# Substitutions in a nanobody modelled against a BrnT family toxin

The binder, a nanobody, covered a surface of strands and loops on its target, a BrnT family toxin from Gammaproteobacteria. This surface combined nonpolar side chains, exposed backbone, an acidic stretch and the end of the chain.

Target sequence: MNITFDPAKDRLNIANHGVSLALAARLEWDLMVCREDDREDYGELRLQCFAPIADQLYCVICIEDDDDYRIISLREATPREVRNYARDRQDW

Starting binder sequence: QVQLVESGGGLVRTGGSLRLSCAASGSKLSSFTVKWYRQAPGLQREWIATILVLGKTKYASSVEGRFTGSRENEETVYLYLNNLEPEDTAVYYCEVRKPGSRRSYWGQGTQVTVSS

Computed backbone of the complex, before any changes:
């Protein structure tokens, strides 16, 4: 299972959100909740996923391809998103 | 604890069809990638299908065109088996995993037997 990203997208993410896409490797993916992101890319569907690093929830946008996940963006979740995550999370 | 369960197997004649289900008791599979495998006696477990979180599917060449994976609701993922042949006889398993996670969950399997 591989998590990857485009260096150009990483530079944009740092500029826009102050974090590198490399941070996605630290997410607690076992605790994630995801849904379809809006379809603005004609060739590929995007996941919107919420997962924590320690006490901070992040929103990650990625494209799934079998066992590979290409990270498009990463940012801290908003307070509303934190509340929704707490409601929707299911422990296994 | 949540348990993952395959169901829908059975005895069917060559050319027949079955629908297998993969579900977690009291939980949803909407955030999980689902993979189907099968294992015939004396053989290694063989990957046959992947159903991604958003519903895109991939198939092993041995089943492509005959088997169809589907997400029809948030609780259950299906595998439709069509035009079954005796060589499809096996125990069928689903594996579920959240994107990015190393943790997999497996069911105990459902037997499919195809008679000539």
């Amino acid at each position: 299972m591989n998590i990857t990203f485009d260096p150009a997208k990483d530079r944009l993410n740092i500029a826009n959100h102050g974090v590198s896409l490399a941070l996605a490797a630290r997410l607690e993916w076992d605790l994630m909740v995801c849904r379809e992101d809006d379809r603005e890319d004609y060739g590929e569907l995007r996941l919107q996923c919420f997962a924590p690093i320690a006490d901070q929830l992040y929103c990650v946008i990625c494209i799934e391809d079998d066992d590979d996940y290409r990270i498009i963006s990463l940012r801290e979740a908003t307070p509303r998103e934190v509340r929704n995550y707490a409601r929707d999370r299911q422990d296994w | 604890q949540v348990q993952l369960v395959e169901s829908g197997g059975g005895l069917v004649r060559t050319g027949g069809s079955l629908r297998l289900s993969c579900a977690a008791s009291g939980s949803k599979l909407s955030s999980f990638t689902v993979k189907w495998y099968r294992q015939a006696p004396g053989l290694q477990r063989e990957w046959i299908a992947t159903i991604l979180v958003l519903g895109k599917t991939k198939y092993a060449s041995s089943v492509e065109g005959r088997f169809t994976g589907s997400r029809e609701n948030e609780e259950t993922v299906y595998l439709y088996l069509n035009n079954l042949e005796p060589e499809d006889t096996a125990v069928y398993y689903c594996e579920v995993r959240k994107p990015g996670s190393r943790r997999s969950y497996w069911g105990q399997g459902t037997q499919v037997t195809v008679s000539s």

All structures and binding changes were computed by structure prediction, not measured. Residues are numbered sequentially along each chain, without an antibody numbering scheme, and every substitution was made in the binder.

## 1. Position 27

Isoleucine in place of Ser27, in CDR1, was expected to weaken binding greatly relative to the starting design. Serine had hydrogen-bonded to target Gln90 and Trp92, whereas isoleucine, lacking a hydroxyl, made no lasting contact. Framework residues Val2 and Ala24 also lost touch with Trp92, suggesting a wider disturbance around the target's tail. Serine was retained.

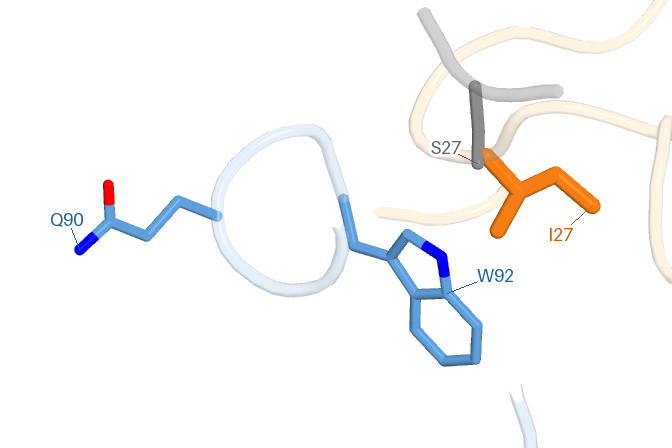
Isoleucine in place of Ser27 near target Gln90 and Trp92, with the old side chain gray, the new one orange and target residues blue. Only one of the repeated predictions is pictured each time, with dashes for its possible hydrogen bonds; only those that persist from model to model count as bonds in the text.

## 2. Positions 30 and 100

With threonine in place of Ser30 (CDR1) and tyrosine in place of Gly100 (CDR3), the binder likely ranked above the starting design. Threonine only grazed target Cys34, where serine had made no stable contact. Tyrosine lay against target Met1, Asn2, Ile3, Trp29 and Tyr69, a patch that glycine had scarcely reached. Covering it plausibly helped, although the substitutions were not separated. Both were carried forward.

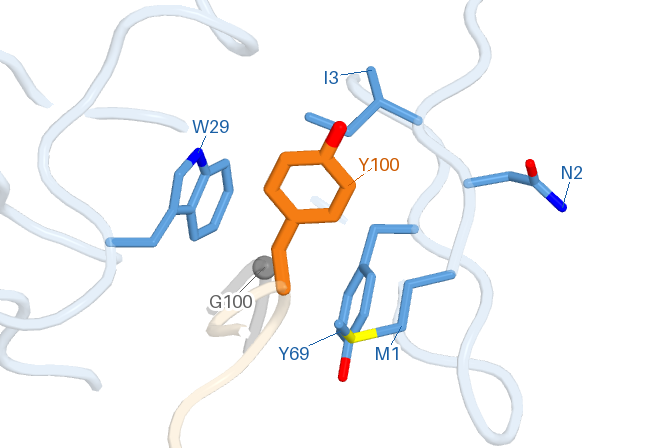
Tyrosine in place of Gly100, with target Met1, Asn2, Ile3, Trp29 and Tyr69.

## 3. Position 54

Introduced into CDR2, glutamate in place of Leu54 was a large predicted setback for binding, and no reliable complex was obtained. Leucine had rested against target Glu36, Leu45, Arg46 and Leu47. A carboxylate probably suited neither the two leucines nor the acidic Glu36.

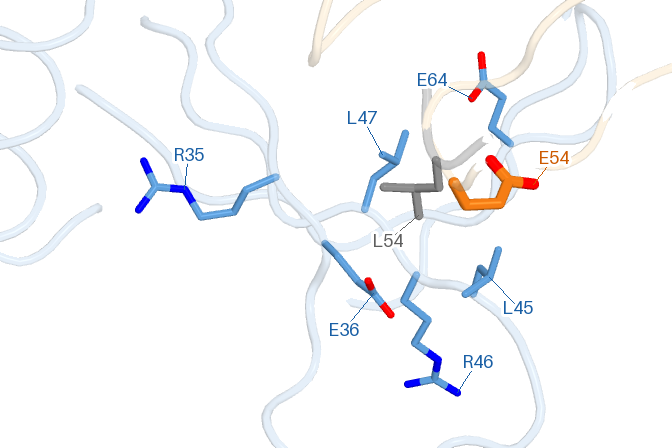
Glutamate in place of Leu54, overlaid on the earlier pose, with target Glu36, Leu45, Arg46 and Leu47.

## 4. Position 53

Incorporating asparagine in place of Val53, also in CDR2, sharply reduced predicted affinity and left the binding mode uncertain. Valine had packed against target Leu47 and Glu64, with a backbone hydrogen bond to the latter. Asparagine offered the same backbone groups, so its polar side chain was the likelier problem.

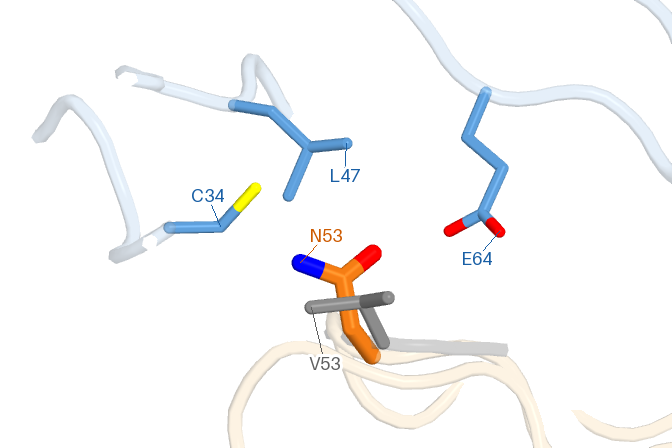
Asparagine in place of Val53, overlaid on the earlier pose, with target Cys34, Leu47 and Glu64.

## 5. Position 98

For the CDR3 variant with arginine in place of Lys98, predicted affinity increased relative to the best design so far. Arginine preserved lysine's hydrogen bonds to the backbone of target Asp30 and Met32, added one to the backbone of Trp92, and packed against Met32 as well as Asp30. Its broad guanidinium group probably bridged these sites more readily than a single amine. The substitution was kept.

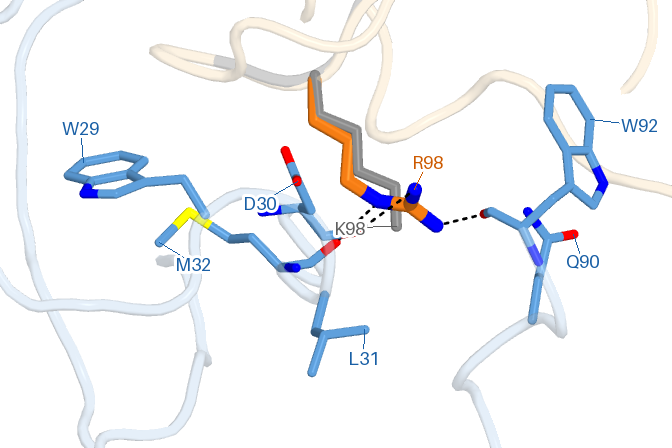
Arginine in place of Lys98, with target Asp30, Met32 and Trp92.

## 6. Position 52

Valine in place of Leu52, in CDR2, was expected to weaken binding severely, and the complex could not be modelled with confidence. Leucine had lain against target Glu64 and Asp66. Valine, though also nonpolar, may have been too short to fill that space.

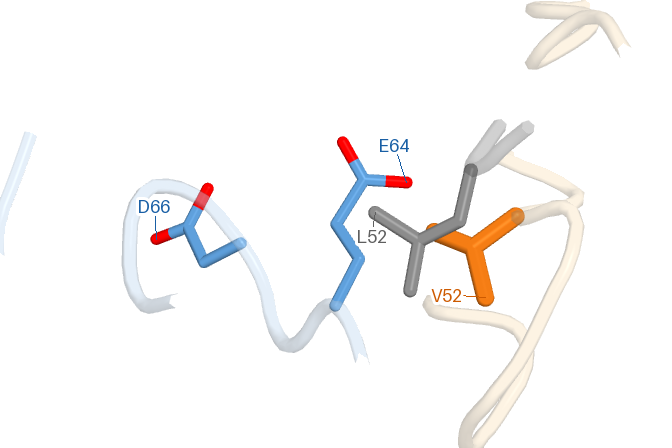
Valine in place of Leu52, with target Glu64 and Asp66.

## 7. Position 100

With isoleucine in place of Tyr100, the binder likely ranked alongside the best design so far. Isoleucine gave up target Met1 and Asn2 but still met Ile3, Trp29 and Tyr69, suggesting that this hydrophobic group was the important part of the patch. Tyrosine remained.

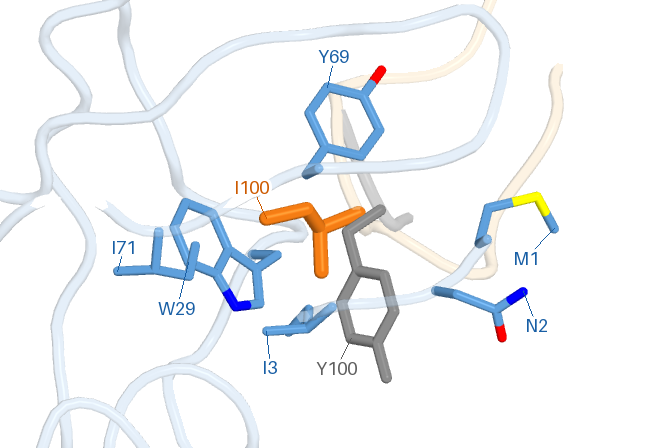
Isoleucine in place of Tyr100, with target Met1, Asn2, Ile3, Trp29 and Tyr69.

## 8. Position 32

Introduced into CDR1, valine in place of Phe32 was a major predicted setback and gave no dependable pose. The phenyl ring had packed against target Trp92, and the much smaller valine presumably left that indole poorly supported.

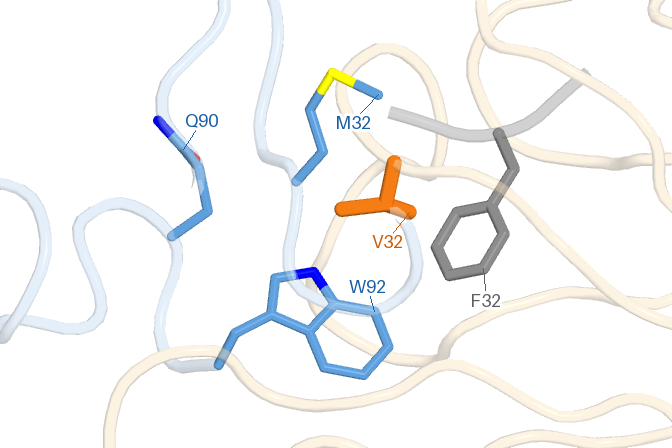
Valine in place of Phe32, with target Met32, Gln90 and Trp92.

## 9. Position 98

Incorporating asparagine in place of Arg98 greatly reduced predicted affinity, with no convincing placement of the binder. Asparagine can donate hydrogen bonds, but it is short and uncharged, and probably could not span the backbone sites at target Asp30, Met32 and Trp92.

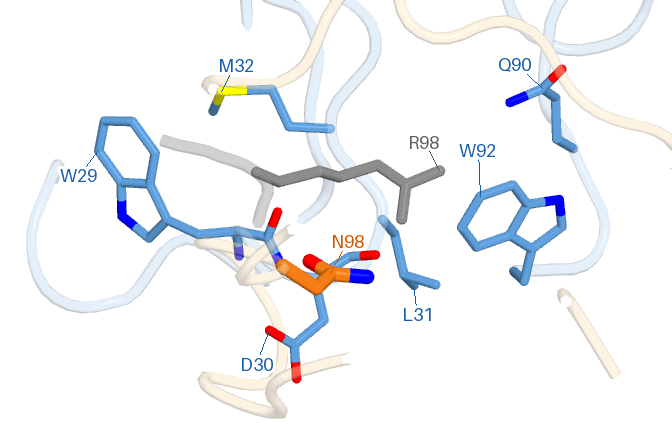
Asparagine in place of Arg98, overlaid on the earlier pose, with target Asp30, Met32 and Trp92.

## 10. Position 33

For the CDR1 variant with lysine in place of Thr33, computed affinity rose above that of the best design so far. Threonine had hydrogen-bonded to target Glu64. Lysine instead formed a salt bridge with Asp67 and hydrogen bonds to Tyr69 and the backbone of Asp66. A long, positive side chain appeared well suited to this acidic loop, and it was carried forward.

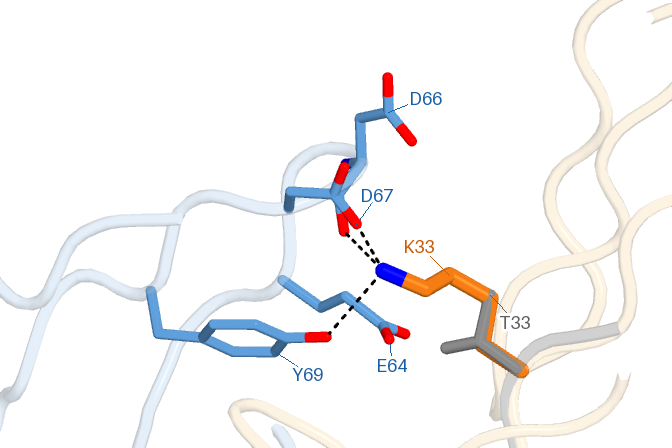
Lysine in place of Thr33, with target Glu64, Asp66, Asp67 and Tyr69.

## 11. Position 31

Glycine in place of Ser31, in CDR1, was expected to weaken binding markedly. Serine's hydrogen bond to the backbone of target Cys34 disappeared, leaving only a glancing contact. Binder Lys28 also lost its backbone hydrogen bond to target Gln90, and binder Arg98 lay near the like-charged target Arg89. Glycine may have both removed an anchor and loosened the loop.

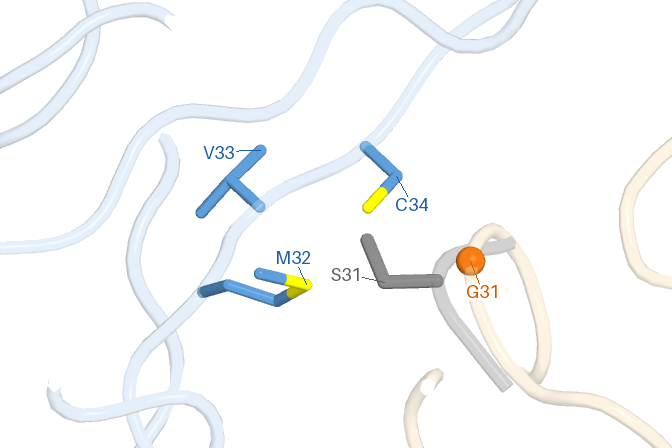
Glycine in place of Ser31, with target Met32, Val33 and Cys34.

## 12. Position 99

With tyrosine in place of Pro99, in CDR3, the binder likely ranked far below the best design so far, and its position became uncertain. Proline had nestled against target Trp29, Cys34 and Tyr69. Tyrosine may have crowded this site or released the backbone constraint that shaped the loop.

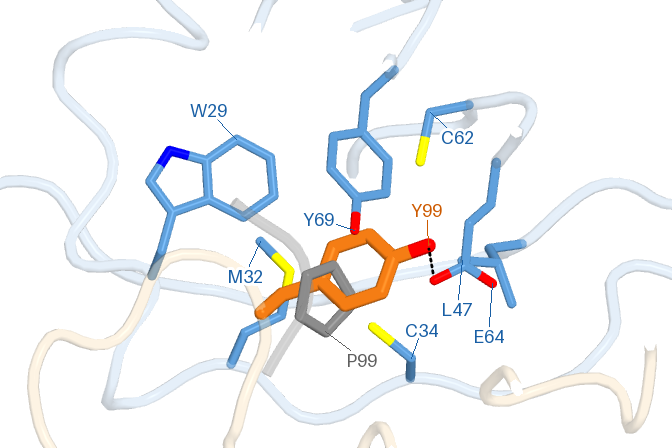
Tyrosine in place of Pro99, with target Trp29, Cys34 and Tyr69.

## 13. Positions 29 and 54

Introduced together, phenylalanine in place of Leu29 (CDR1) and isoleucine in place of Leu54 were a large predicted setback. Phenylalanine still packed against target Trp92, but binder Ser27 lost its hydrogen bond to that residue while binder Lys28 gained one through its backbone. Isoleucine kept target Leu45 and Leu47 but lost Glu36 and Arg46. Either change of shape could have been responsible.

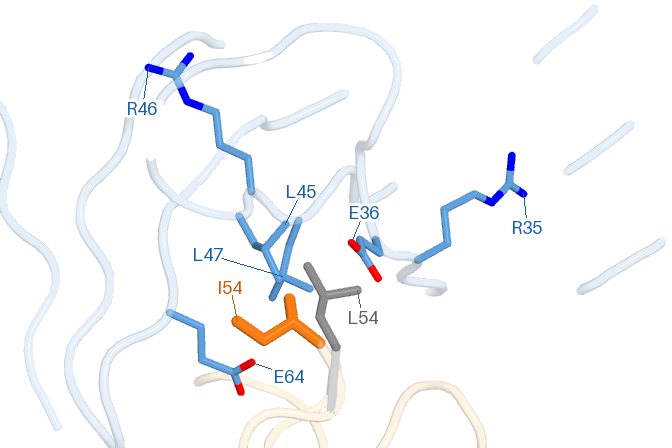
Isoleucine in place of Leu54, with target Glu36, Leu45, Arg46 and Leu47.

## 14. Position 32

Incorporating isoleucine in place of Phe32 strongly reduced predicted affinity. Isoleucine hardly reached target Trp92, and contacts shifted elsewhere, with binder Lys35 losing its salt bridge to target Asp67. As with valine, a side chain branched close to the backbone seemed a poor substitute for the ring.

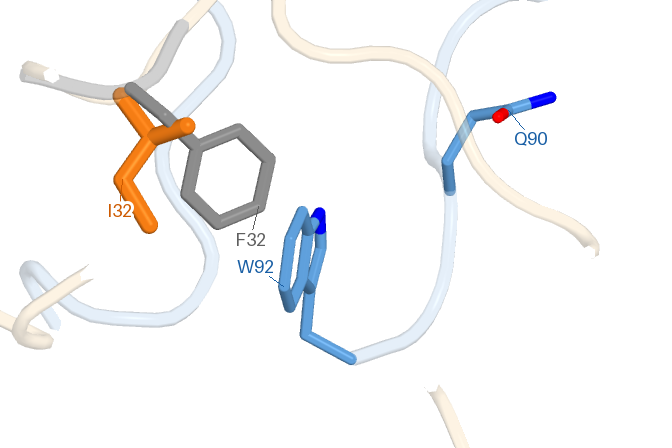
Isoleucine in place of Phe32, with target Gln90 and Trp92.

## 15. Positions 27 and 31

For the variant with tryptophan in place of Ser27 and leucine in place of Ser31, predicted affinity fell far below that of the best design so far, and no credible pose emerged. The serines had hydrogen-bonded to target Trp92 and the Cys34 backbone, respectively. Losing both hydroxyls while adding bulk probably disrupted the fit of CDR1, though the separate effects were unknown.

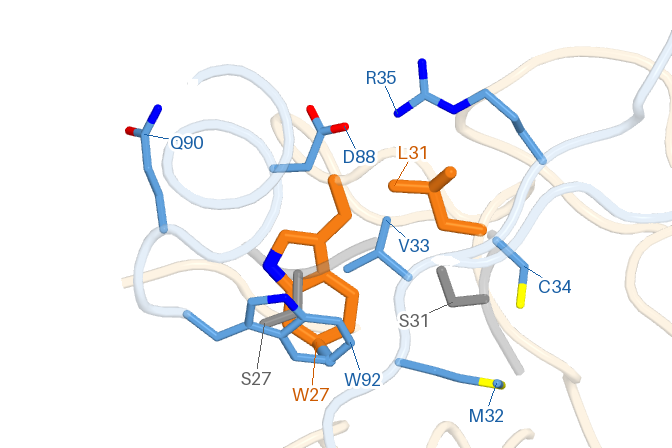
Tryptophan in place of Ser27 and leucine in place of Ser31, with target Cys34, Gln90 and Trp92.

## 16. Positions 98 and 100

Lysine in place of Arg98 and glycine in place of Tyr100, both starting residues, were together expected to weaken binding greatly. Lysine lacked the hydrogen bond to the target's Trp92 backbone, and glycine merely brushed target Met1, Trp29 and Tyr69. Binder Pro99 also lost contact with target Trp29 and Cys34. The result was consistent with designs 2 and 5, without isolating either position.

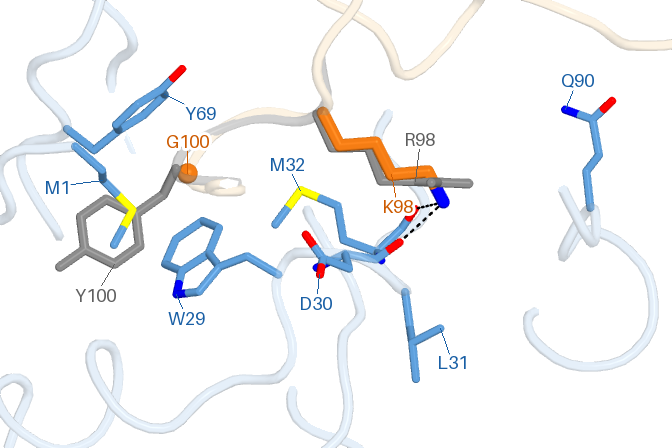
Lysine in place of Arg98 and glycine in place of Tyr100, with target Met1, Trp29, Asp30, Met32 and Tyr69.

## 17. Position 101

With leucine in place of Ser101, in CDR3, the binder likely ranked far below the best design so far and could not be placed reliably. Serine had hydrogen-bonded to target Asp30. Leucine's side chain could not do so, and presumably brought nonpolar bulk up to the carboxylate.

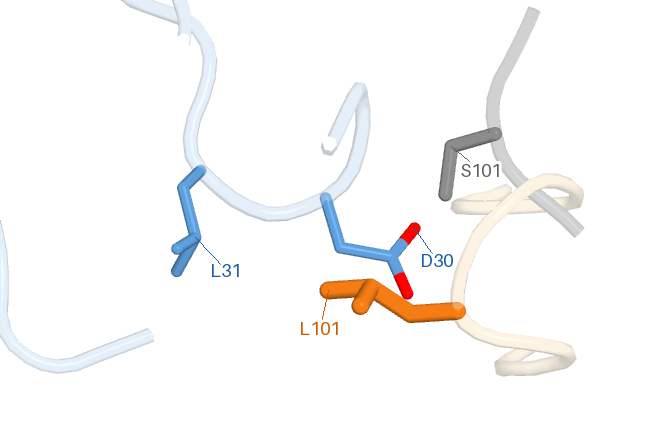
Leucine in place of Ser101, overlaid on the earlier pose, with target Asp30 and Leu31.

## 18. Position 100

Introduced into this binder, leucine in place of Tyr100 was predicted to be roughly neutral. Like isoleucine, it packed against target Ile3, Trp29 and Tyr69 without reaching Met1 or Asn2. An aromatic ring therefore seemed unnecessary here, although tyrosine was retained.

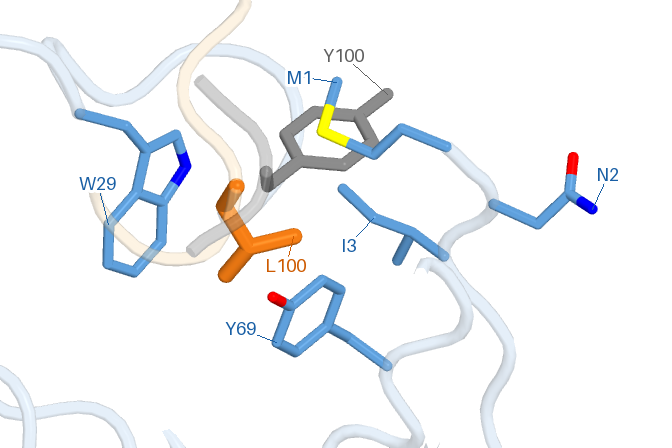
Leucine in place of Tyr100, with target Met1, Asn2, Ile3, Trp29 and Tyr69.

## 19. Position 32

Incorporating leucine in place of Phe32 reduced predicted affinity, though less severely than valine or isoleucine had. Leucine still packed against target Trp92, so the contacts alone did not explain the loss. The flat phenyl ring may have matched the indole more closely.

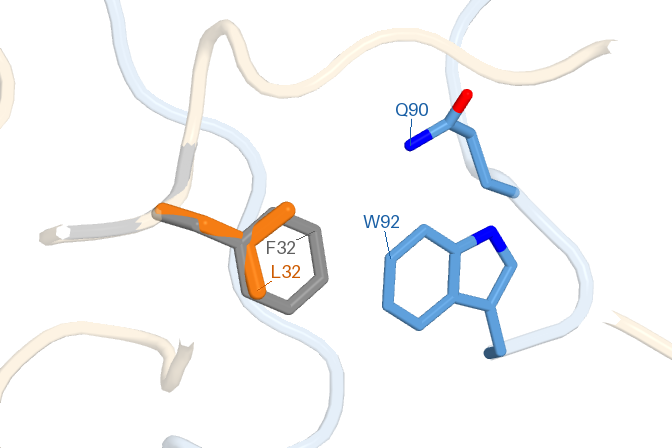
Leucine in place of Phe32, with target Gln90 and Trp92.

## The final design and what the target favored

Design 10, carrying Thr30, Lys33, Arg98 and Tyr100, was the best overall. It was predicted to bind far better than the starting design, with a confidently modelled interface.

Final binder sequence: QVQLVESGGGLVRTGGSLRLSCAASGSKLTSFKVKWYRQAPGLQREWIATILVLGKTKYASSVEGRFTGSRENEETVYLYLNNLEPEDTAVYYCEVRRPYSRRSYWGQGTQVTVSS

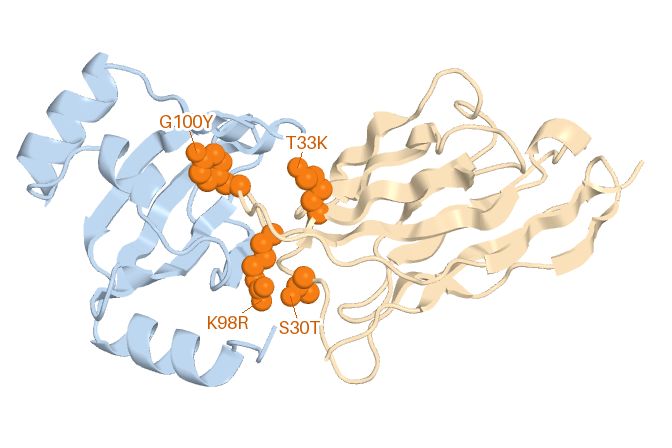
The final complex, with the target pale blue, the binder pale orange and side chains that differ from the start as orange spheres.

The predictions favored enclosing target Trp92 with binder Val2, Ala24, Leu29, Phe32, Val96 and Tyr105, with phenylalanine preferred to every aliphatic residue tried at position 32. They favored serines at binder positions 27, 31 and 101 for hydrogen bonds to target Trp92, Cys34 and Asp30, and arginine at 98 to bridge the target backbone. Binder Lys33 suited the target's acidic Asp65 to Asp67 stretch, joining the salt bridges from binder Lys35 and Lys58, which were never varied.

Nonpolar contacts were best served by binder Leu52, Val53 and Leu54 along the target surface from Leu45 and Leu47 to Glu64, by proline at 99, and by a sizeable hydrophobic side chain at 100, where tyrosine, isoleucine and leucine were comparable. The predictions argued against polar or acidic residues at the tip of CDR2, shorter side chains at 32, 52 or 98, a bulky ring at 99, and removal of the hydrogen-bonding serines.